# Fitting a helical minibinder to an aromatic and acidic surface

This site on the gammaproteobacterial FMN-dependent NADH:quinone oxidoreductase posed a mixed chemical problem. A binder had to cover a phenylalanine, a tyrosine and a proline while accommodating the glutamates, amides and loop backbone around them. All structures and outcomes here came from computational models, and none was measured.

Target sequence: MTQQNILLVNSSGRFEGSVTRQLSQLIVEQLKVGADNSNLVTRELTEGLPFINEEWIGATFTPVENRNQAQKHVLEFSDELVNELQLADTIVIASPIYNFSIPAVLKAWIDLTARAQLTFKYTENGPIGLIENKKIYVAIASGGVPIGSAMDFASPYLKQALGFIGLTDVTIVDASSINLAGDKNEKVAKAQIAELLEPVKSGEQESN

Starting 70-residue minibinder: MRIFYIWSRDPEEYRRRHREAFRYARSKALSNGLTEDDAELFFAYIVMVSQGVVTPEELQRKFREMLENR

Here is the predicted structure of the unmutated complex.
């Protein structure tokens, strides 16, 4: 692909989030190296997001043609987030672990992007995701919880929640496996990330 | 209107309950002249009642609204 649309979602508000911001920025930089042209949209979550409530729930499950102006208005921000997902080829999510799981603002983003008939739908055999053909990198860091351990409720939750809307090609990039310690290791980190992002041969995007 | 408990720790039981609720919602919606998409939204409300997010009264009210706008 000669052009790549990149969405960067930043959720850190703590020191450990600085690690995930650093890592996610390096991932984005490496993605740009691999593309003839790139476009970056940055979604900052740290300032907060609206939480879903009764009004939002009522609006999202009202048929589009039946929504009144208040319902259309309450969904506008959620629509914007969905549009960012739909336009992206690659999504980079920076997520520290807070209290064994993802940050509250990232959970709010997940809630606002789970849209009936836009990002998922119900079928007789269960829900299916509607956002397809996206590559996801999750830049994740924890000060005391090993990523992938029994106490990590962030990585498995993110995979489940992203998969629910169709984002199934998820790569967890554990900050501890990248040499980010100190400014002087940036070259090593970039090389490690470049290897991680190396193109997969065609036909290795497997549904099984 | 029927109330469903769809959740189950057993994946097979969950799928069975989901299918039953989905078929109920679809049948009730379509027999009242709603579209397939409206039937899916009606089912979504049934799921939310099962999760305790929405009350049975809200489900009833939402269904009436769908019928009024068809």
């Amino acid at each position: 692909m000669t052009q790549q649309n990149i969405l960067l979602v930043n959720s850190s508000g703590r020191f450990e989030g600085s690690v995930t911001r650093q890592l996610s920025q390096l991932i984005v930089e490496q993605l740009k190296v691999g593309a003839d042209n790139s476009n970056l949209v940055t979604r900052e979550l740290t300032e907060g997001l609206p939480f879903i409530n009764e009004e939002w729930i009522g609006a999202t499950f009202t048929p589009v043609e039946n929504r009144n102006q208040a319902q259309k208005h309450v969904l506008e921000f959620s629509d914007e987030l969905v549009n960012e997902l739909q336009l992206a080829d690659t999504i980079v999510i920076a997520s520290p672990i807070y209290n064994f799981s993802i940050p509250a603002v990232l959970k709010a983003w997940i809630d606002l992007t789970a849209r009936a008939q836009l990002t998922f739908k119900y079928t007789e055999n269960g829900p299916i995701g509607l956002i397809e053909n996206k590559k996801i990198y999750v830049a994740i860091a924890s000060g005391g919880v090993p990523i992938g351990s029994a106490m990590d409720f962030a990585s498995p939750y993110l995979k489940q929640a992203l998969g629910f809307i169709g984002l199934t090609d998820v790569t967890i990039v554990d900050a501890s496996s990248i040499n980010l310690a100190g400014d002087k290791n940036e070259k090593v980190a970039k090389a490690q990330i470049a290897e991680l992002l190396e193109p997969v041969k065609s036909g290795e995007q497997e549904s099984n | 209107m029927r109330i469903f408990y769809i959740w189950s720790r057993d994946p097979e039981e969950y799928r069975r309950r989901h299918r039953e609720a989905f078929r109920y919602a679809r049948s009730k919606a379509l027999s009242n002249g709603l579209t397939e998409d409206d039937a899916e939204l009606f089912f979504a409300y049934i799921v939310m009642v099962s999760q305790g997010v929405v009350t049975p009264e809200e489900l009833q009210r939402k269904f009436r609204e769908m019928l009024e706008n068809r």

Binder helix 1 lay against the target stretch from Y122 to G126. Helix 2 crossed target F61, P63, Q117 and Y122, and helix 3 reached target T62 and N66. Each trial was made on, and compared with, the best design up to that point, called the working design.

## The aromatic centre and its surroundings

Trial 1 made Y45F/V47M in helix 2, where Y45 rested on target F61 and V47 only grazed target Y122. Predicted affinity was essentially unchanged, and the edits were not kept. F45 still met target F61, suggesting that the hydroxyl was dispensable. M47 settled against target Y122, but binder R19 lost its polar bonds to target E124 and N125, so gains and losses may have cancelled.

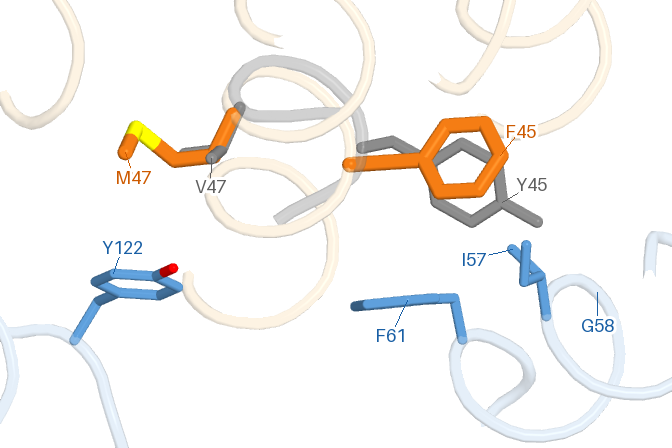
Y45F/V47M is shown near target I57, G58, F61 and Y122, with old side chains gray, new ones orange and target residues blue. These views use one predicted model apiece and draw its polar contacts as dashes; only those that persist from model to model count as bonds in the text.

Trial 2 combined Y45R/M48F/V54M. Binder Y45 and M48 both touched target F61, M48 also reached target I57, and the loop residue V54 had no regular partner. The variant ranked lower. It could not be placed reliably on the target, so a penalty for charge or rigid bulk beside target F61 was only a guess.

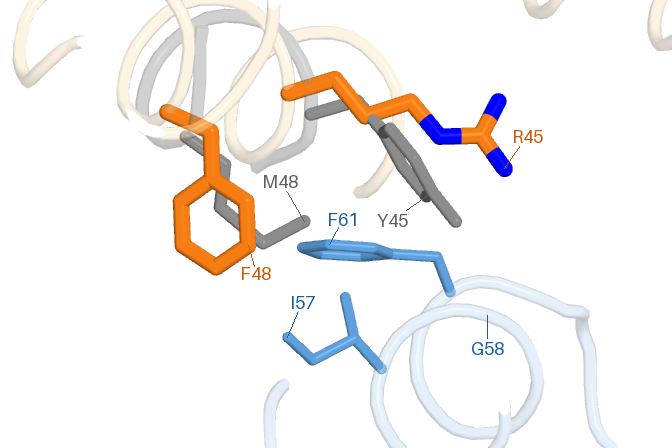
M48F and Y45R are shown with target I57, G58 and F61.

In trial 3, Y14Q/F63Y changed aromatics in helices 1 and 3, neither in steady contact with the target. Computed binding went down, and the binding mode became uncertain. Interface contacts offered no explanation.

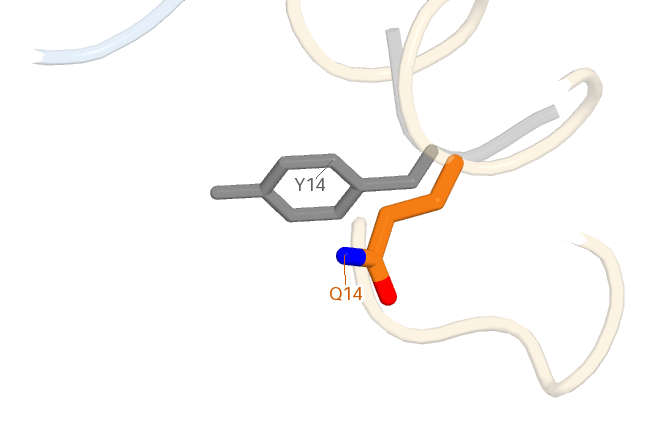
Y14Q is shown with no target residue close enough to draw.

## The polar rim and outlying positions

Trial 4 introduced D37H/R61N. Binder D37 lay against target Q117 and hydrogen-bonded to it through its own backbone, while R61 had no lasting contact. The pair was expected to reduce affinity. Without a dependable model of the complex, neither edit could be blamed.

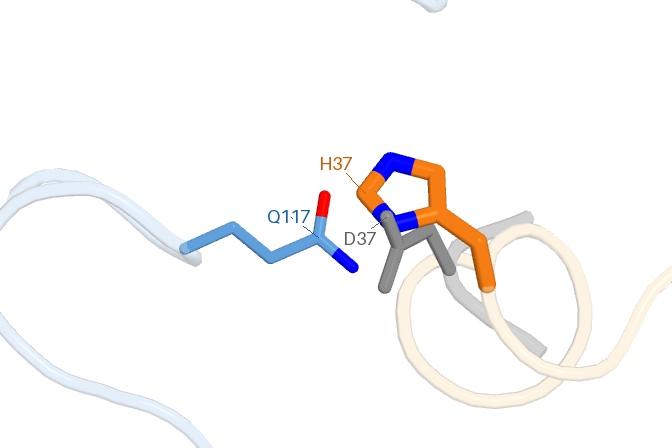
D37H is shown beside target Q117.

Trial 5 made R19K/D38Q. In helix 1, R19 formed a salt bridge with target E124 and a hydrogen bond to target N125. In helix 2, D38 touched target P63 and sat near the negative charge of target E65. Predicted affinity rose sharply, and this became the working design. K19 retained only packing against target E124, and Q38 just brushed target E65. With no new bond to account for the gain, relief of carboxylate repulsion was a plausible cause, although the edits were not tested separately.

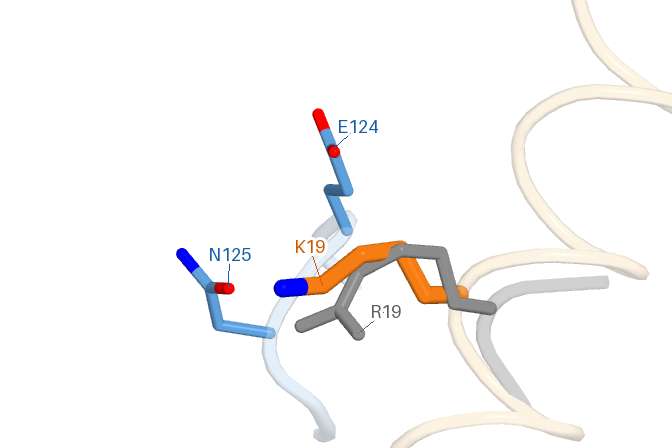
R19K is shown with target E124 and N125.

Trial 6, Y24W/S50N/R70A, altered binder residues with no consistent target partner. It ranked lower. The replacements made no steady contacts either, leaving the loss unexplained.

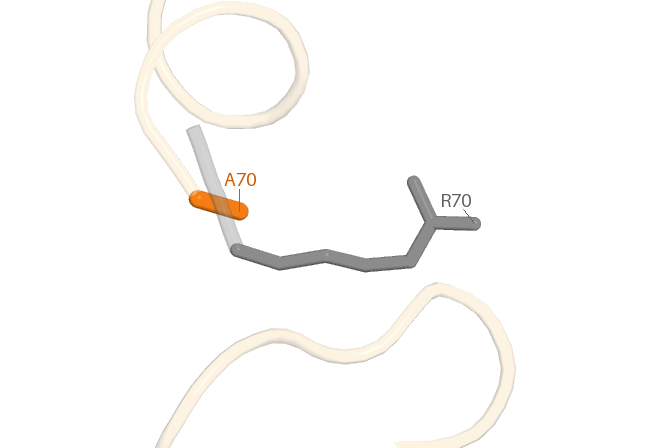
R70A is shown with no target residue within drawing range.

## Helix 3 and the target's loops

Trial 7 placed M66R/N69L in helix 3, where M66 leaned on target P63 and N69 lightly touched target N66. Computed binding went down steeply. R66 still reached the proline, while L69 had no stable contact. A charge beside a nonpolar ring, the loss of the amide, or both could have been responsible.

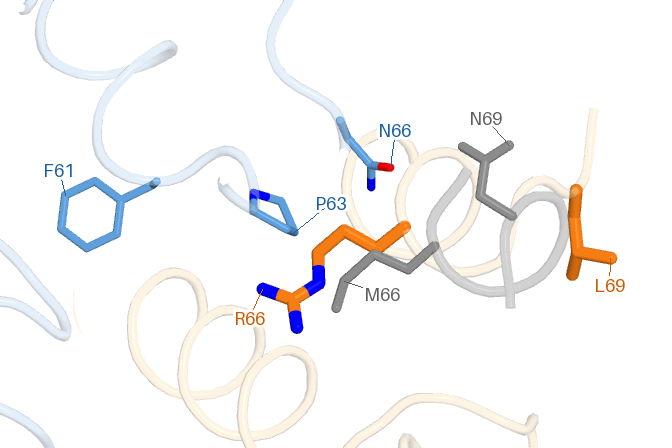
M66R/N69L is shown with target F61, P63 and N66.

Trial 8 paired H18F/M66K. Binder H18 lay against target Y122 and G126 and hydrogen-bonded to the backbone of target T123 and G126, while M66 met target P63. The edits were predicted to destabilize the complex greatly. F18 still touched the loop, but a phenyl ring could not supply those hydrogen bonds, and K66 only skimmed target F61 and P63. Either loss may have mattered.

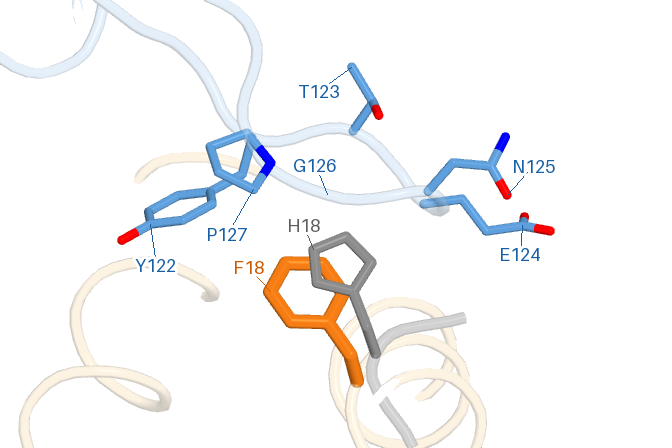
H18F is shown against the target stretch from Y122 to P127.

Trial 9 made M48L/E58S/M66Y. Binder M48 and E58 both contacted target F61, and M66 sat on target P63. The variant ranked higher and became the working design. L48 stayed on target F61, while S58 let go. Y66 kept the proline contact and added a hydrogen bond to the backbone of target F61. Binder K62 also gained a bond to the backbone of target G58, and L41 reached target T62. Tyrosine's ring and hydroxyl probably suited this spot, though its share of the gain was not isolated.

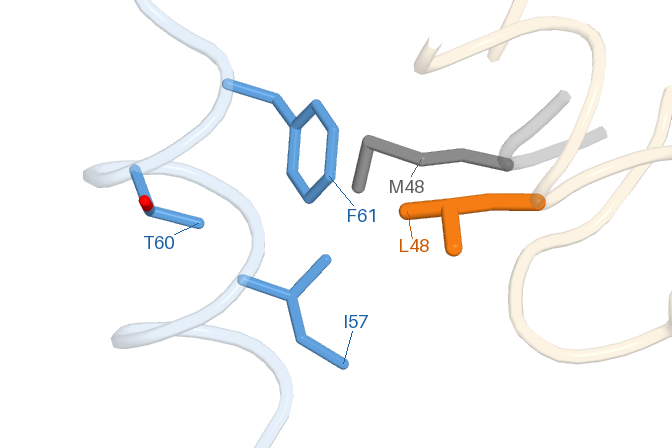
M48L is shown with target I57, T60 and F61.

## The nonpolar faces of helices 1 and 2

Trial 10 tested Y14R/L48M/F63Y, where only L48 had a target partner, F61. Predicted affinity fell. M48 touched both target I57 and F61, but the hydrogen bonds from binder Q38 to target E65 and from binder K62 to target G58 disappeared. Methionine may have shifted the fit, or the other edits may have acted indirectly.

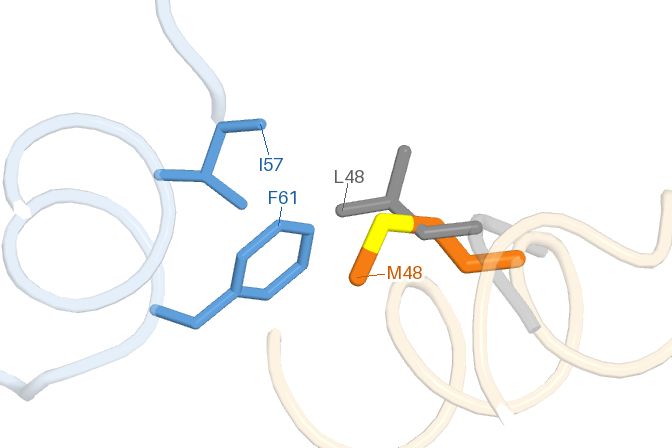
L48M is shown beside target I57 and F61.

Trial 11 made F22L/E65Y/N69D. Binder F22 lay across target Y122, T123 and E124, N69 met target N66, and the binder's own E65 had no steady partner. This variant ranked far lower, and no trustworthy arrangement of the complex emerged. Removing a broad ring from the target loop was one possible cause, and charging position 69 was another.

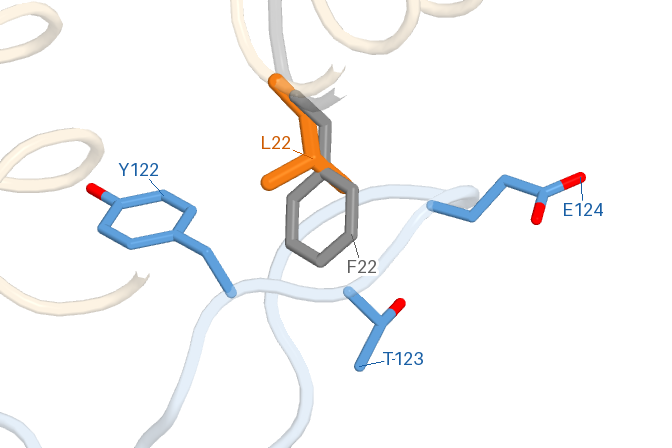
F22L is shown with target Y122, T123 and E124.

Trial 12 combined K19L/L41F/Y66N. Binder K19 touched target E124, L41 nestled among target F61, T62, P63 and Q117, and Y66 engaged target P63 and the F61 backbone. The edits were expected to reduce affinity severely. L19 and F41 kept the same partners, but the short asparagine at binder position 66 lost its hold, and binder N69 parted from target N66. A loosened helix 3 seemed likely, though crowding by F41 could not be excluded.

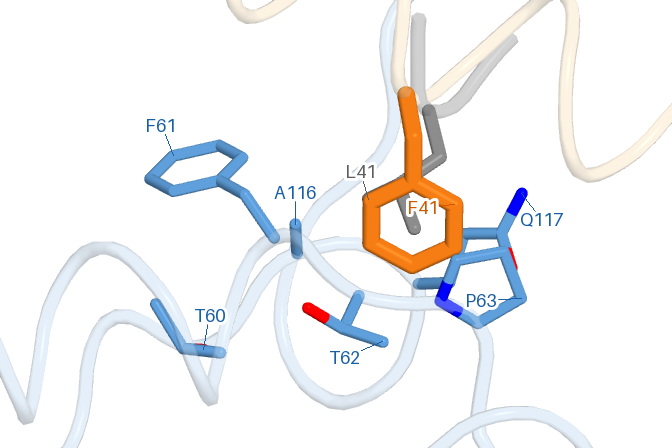
L41F is shown among target F61, T62, P63 and Q117.

Trial 13 put D37V/L41V/F43M into helix 2. The D37 backbone bonded to target Q117, L41 spanned target F61, T62, P63 and Q117, and F43 rested on target Y122. Predicted affinity fell a long way. V37 scarcely reached target Q117, V41 lost target T62 and P63, and M43 stayed on target Y122. Valine was perhaps too short at position 41, although the lost backbone bond and aromatic ring may also have counted.

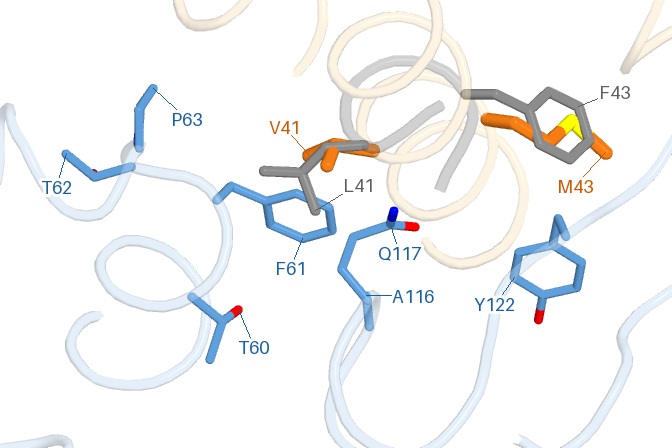
L41V and F43M are shown with target F61, T62, P63, Q117 and Y122.

## The periphery of the binder

In trial 14, W7F/R70A changed two binder loop residues that lacked regular target contacts. Computed binding held about level, and the working design stayed as it was. Neither replacement engaged the target. This hinted that R70A had not been the main liability in trial 6.

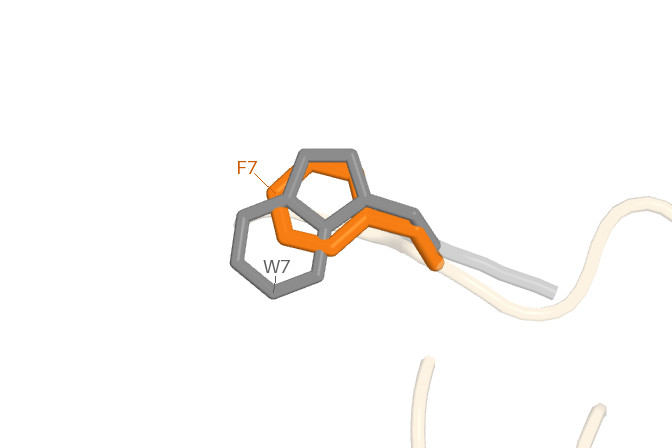
W7F is shown without target residues, none being close enough.

Trial 15, Y5K/Y14H/R64Q, also changed binder residues without steady target partners. It was predicted to stabilize the complex, and all three edits were carried forward. The new side chains made no persistent contacts, while binder F22 lost target Y122 and binder Q38 lost target P63 and E65. The contacts did not explain the gain, and an effect on the binder's own fold remained speculation.

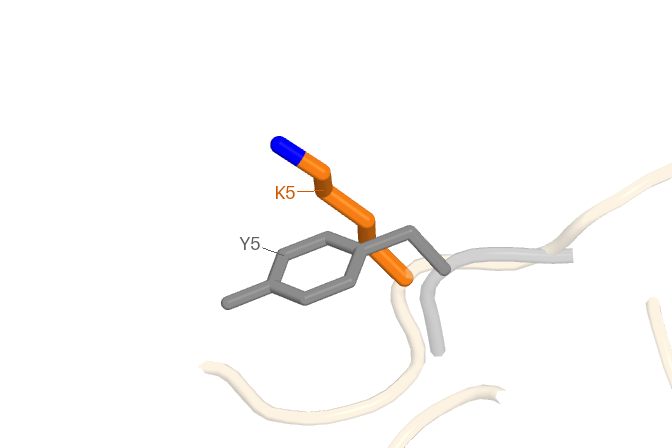
Y5K is shown with no target residue near enough to include.

## The target's E124 loop and the opposite edge

Trial 16 restored two starting residues with K19R/L48M, where K19 touched target E124 and L48 touched target F61. The variant ranked lower. Both partners were retained, but R19 did not recover its salt bridge, and binder K62 lost its bond to the target G58 backbone. That bond had also vanished with L48M in trial 10, suggesting that leucine helped to seat helix 3.

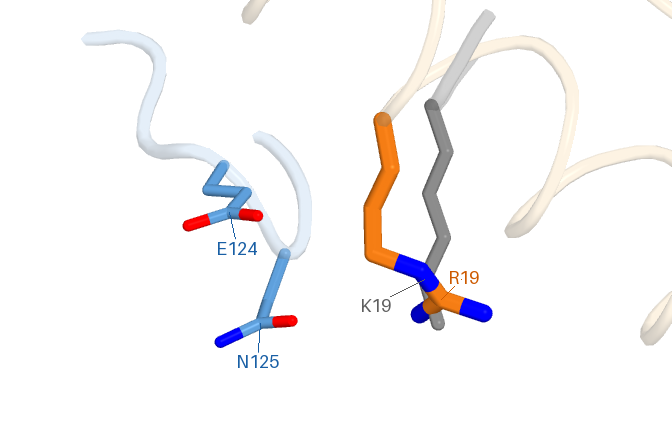
K19R is shown with target E124 and N125.

Trial 17 made H18Y/D37V/A44W. Binder H18 bonded to the backbone of target T123 and G126, D37 bonded to target Q117 while lying near target E65, and A44 sat against target F61 and Y122. Computed binding went down. Y18 preserved the loop hydrogen bonds, V37 met target P63 and Q117, and W44 additionally reached target F120. However, binder K19 lost target E124, L41 lost target Q117, and K62 lost its bond to target G58. The bulky indole may have wedged the surfaces apart.

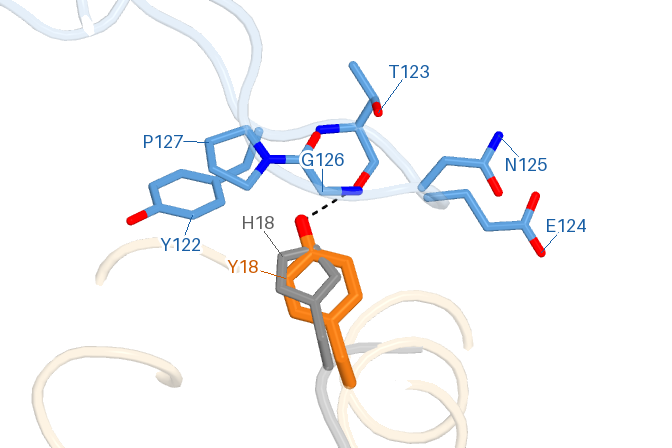
H18Y is shown against the target stretch from Y122 to P127.

Trial 18 tested V53L/Q64M/N69R. Binder V53 grazed target I57, Q64 had no regular partner, and N69 rested on target N66. Predicted affinity fell sharply. None of the replacements held a steady contact, although binder Q38 regained target P63 and E65. Leucine, aspartate and now arginine at position 69 had each accompanied a large loss, which pointed to a preference for asparagine without isolating it.

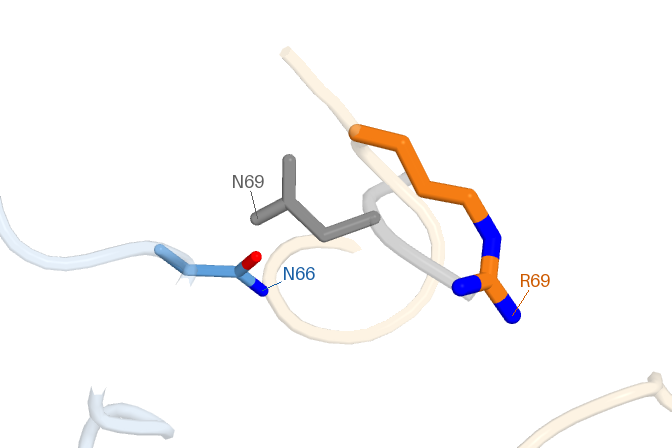
N69R is shown beside target N66.

## The whole interface

The best design came from trial 15 and ranked far higher than the start. It carried Y5K/Y14H/R19K/D38Q/M48L/E58S/R64Q/M66Y.

Final sequence: MRIFKIWSRDPEEHRRRHKEAFRYARSKALSNGLTEDQAELFFAYIVLVSQGVVTPESLQRKFQEYLENR

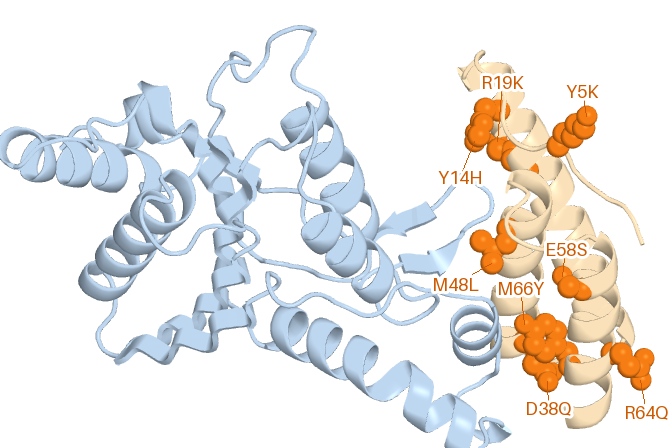
The final complex is shown with the target pale blue, the binder pale orange and side chains that differ from the start as orange spheres.

The predictions favored a nonpolar helix 2 face, with binder L41, A44, Y45 and L48 around target F61, and binder F43, A44 and V47 on target Y122. Leucine appeared to suit positions 41 and 48, a small residue position 44, and an aromatic ring position 45. Because edits always came in groups, these preferences were all inferences.

Around that centre, the models favored side chains that could hydrogen-bond to the target backbone: binder H18 at target T123 and G126, K62 at target G58, and Y66 at target F61. Binder K19, F22 and R23 met target E124, with R23 supplying the salt bridge. Binder E40 and the D37 backbone held target Q117, and neutral amides were preferred at binder positions 38 and 69.

The predictions argued against an acid at binder position 38 near target E65, a basic or short residue at 66, and a ring unable to hydrogen-bond at 18. They also discouraged shrinking F22, resizing L41, enlarging A44 or replacing N69.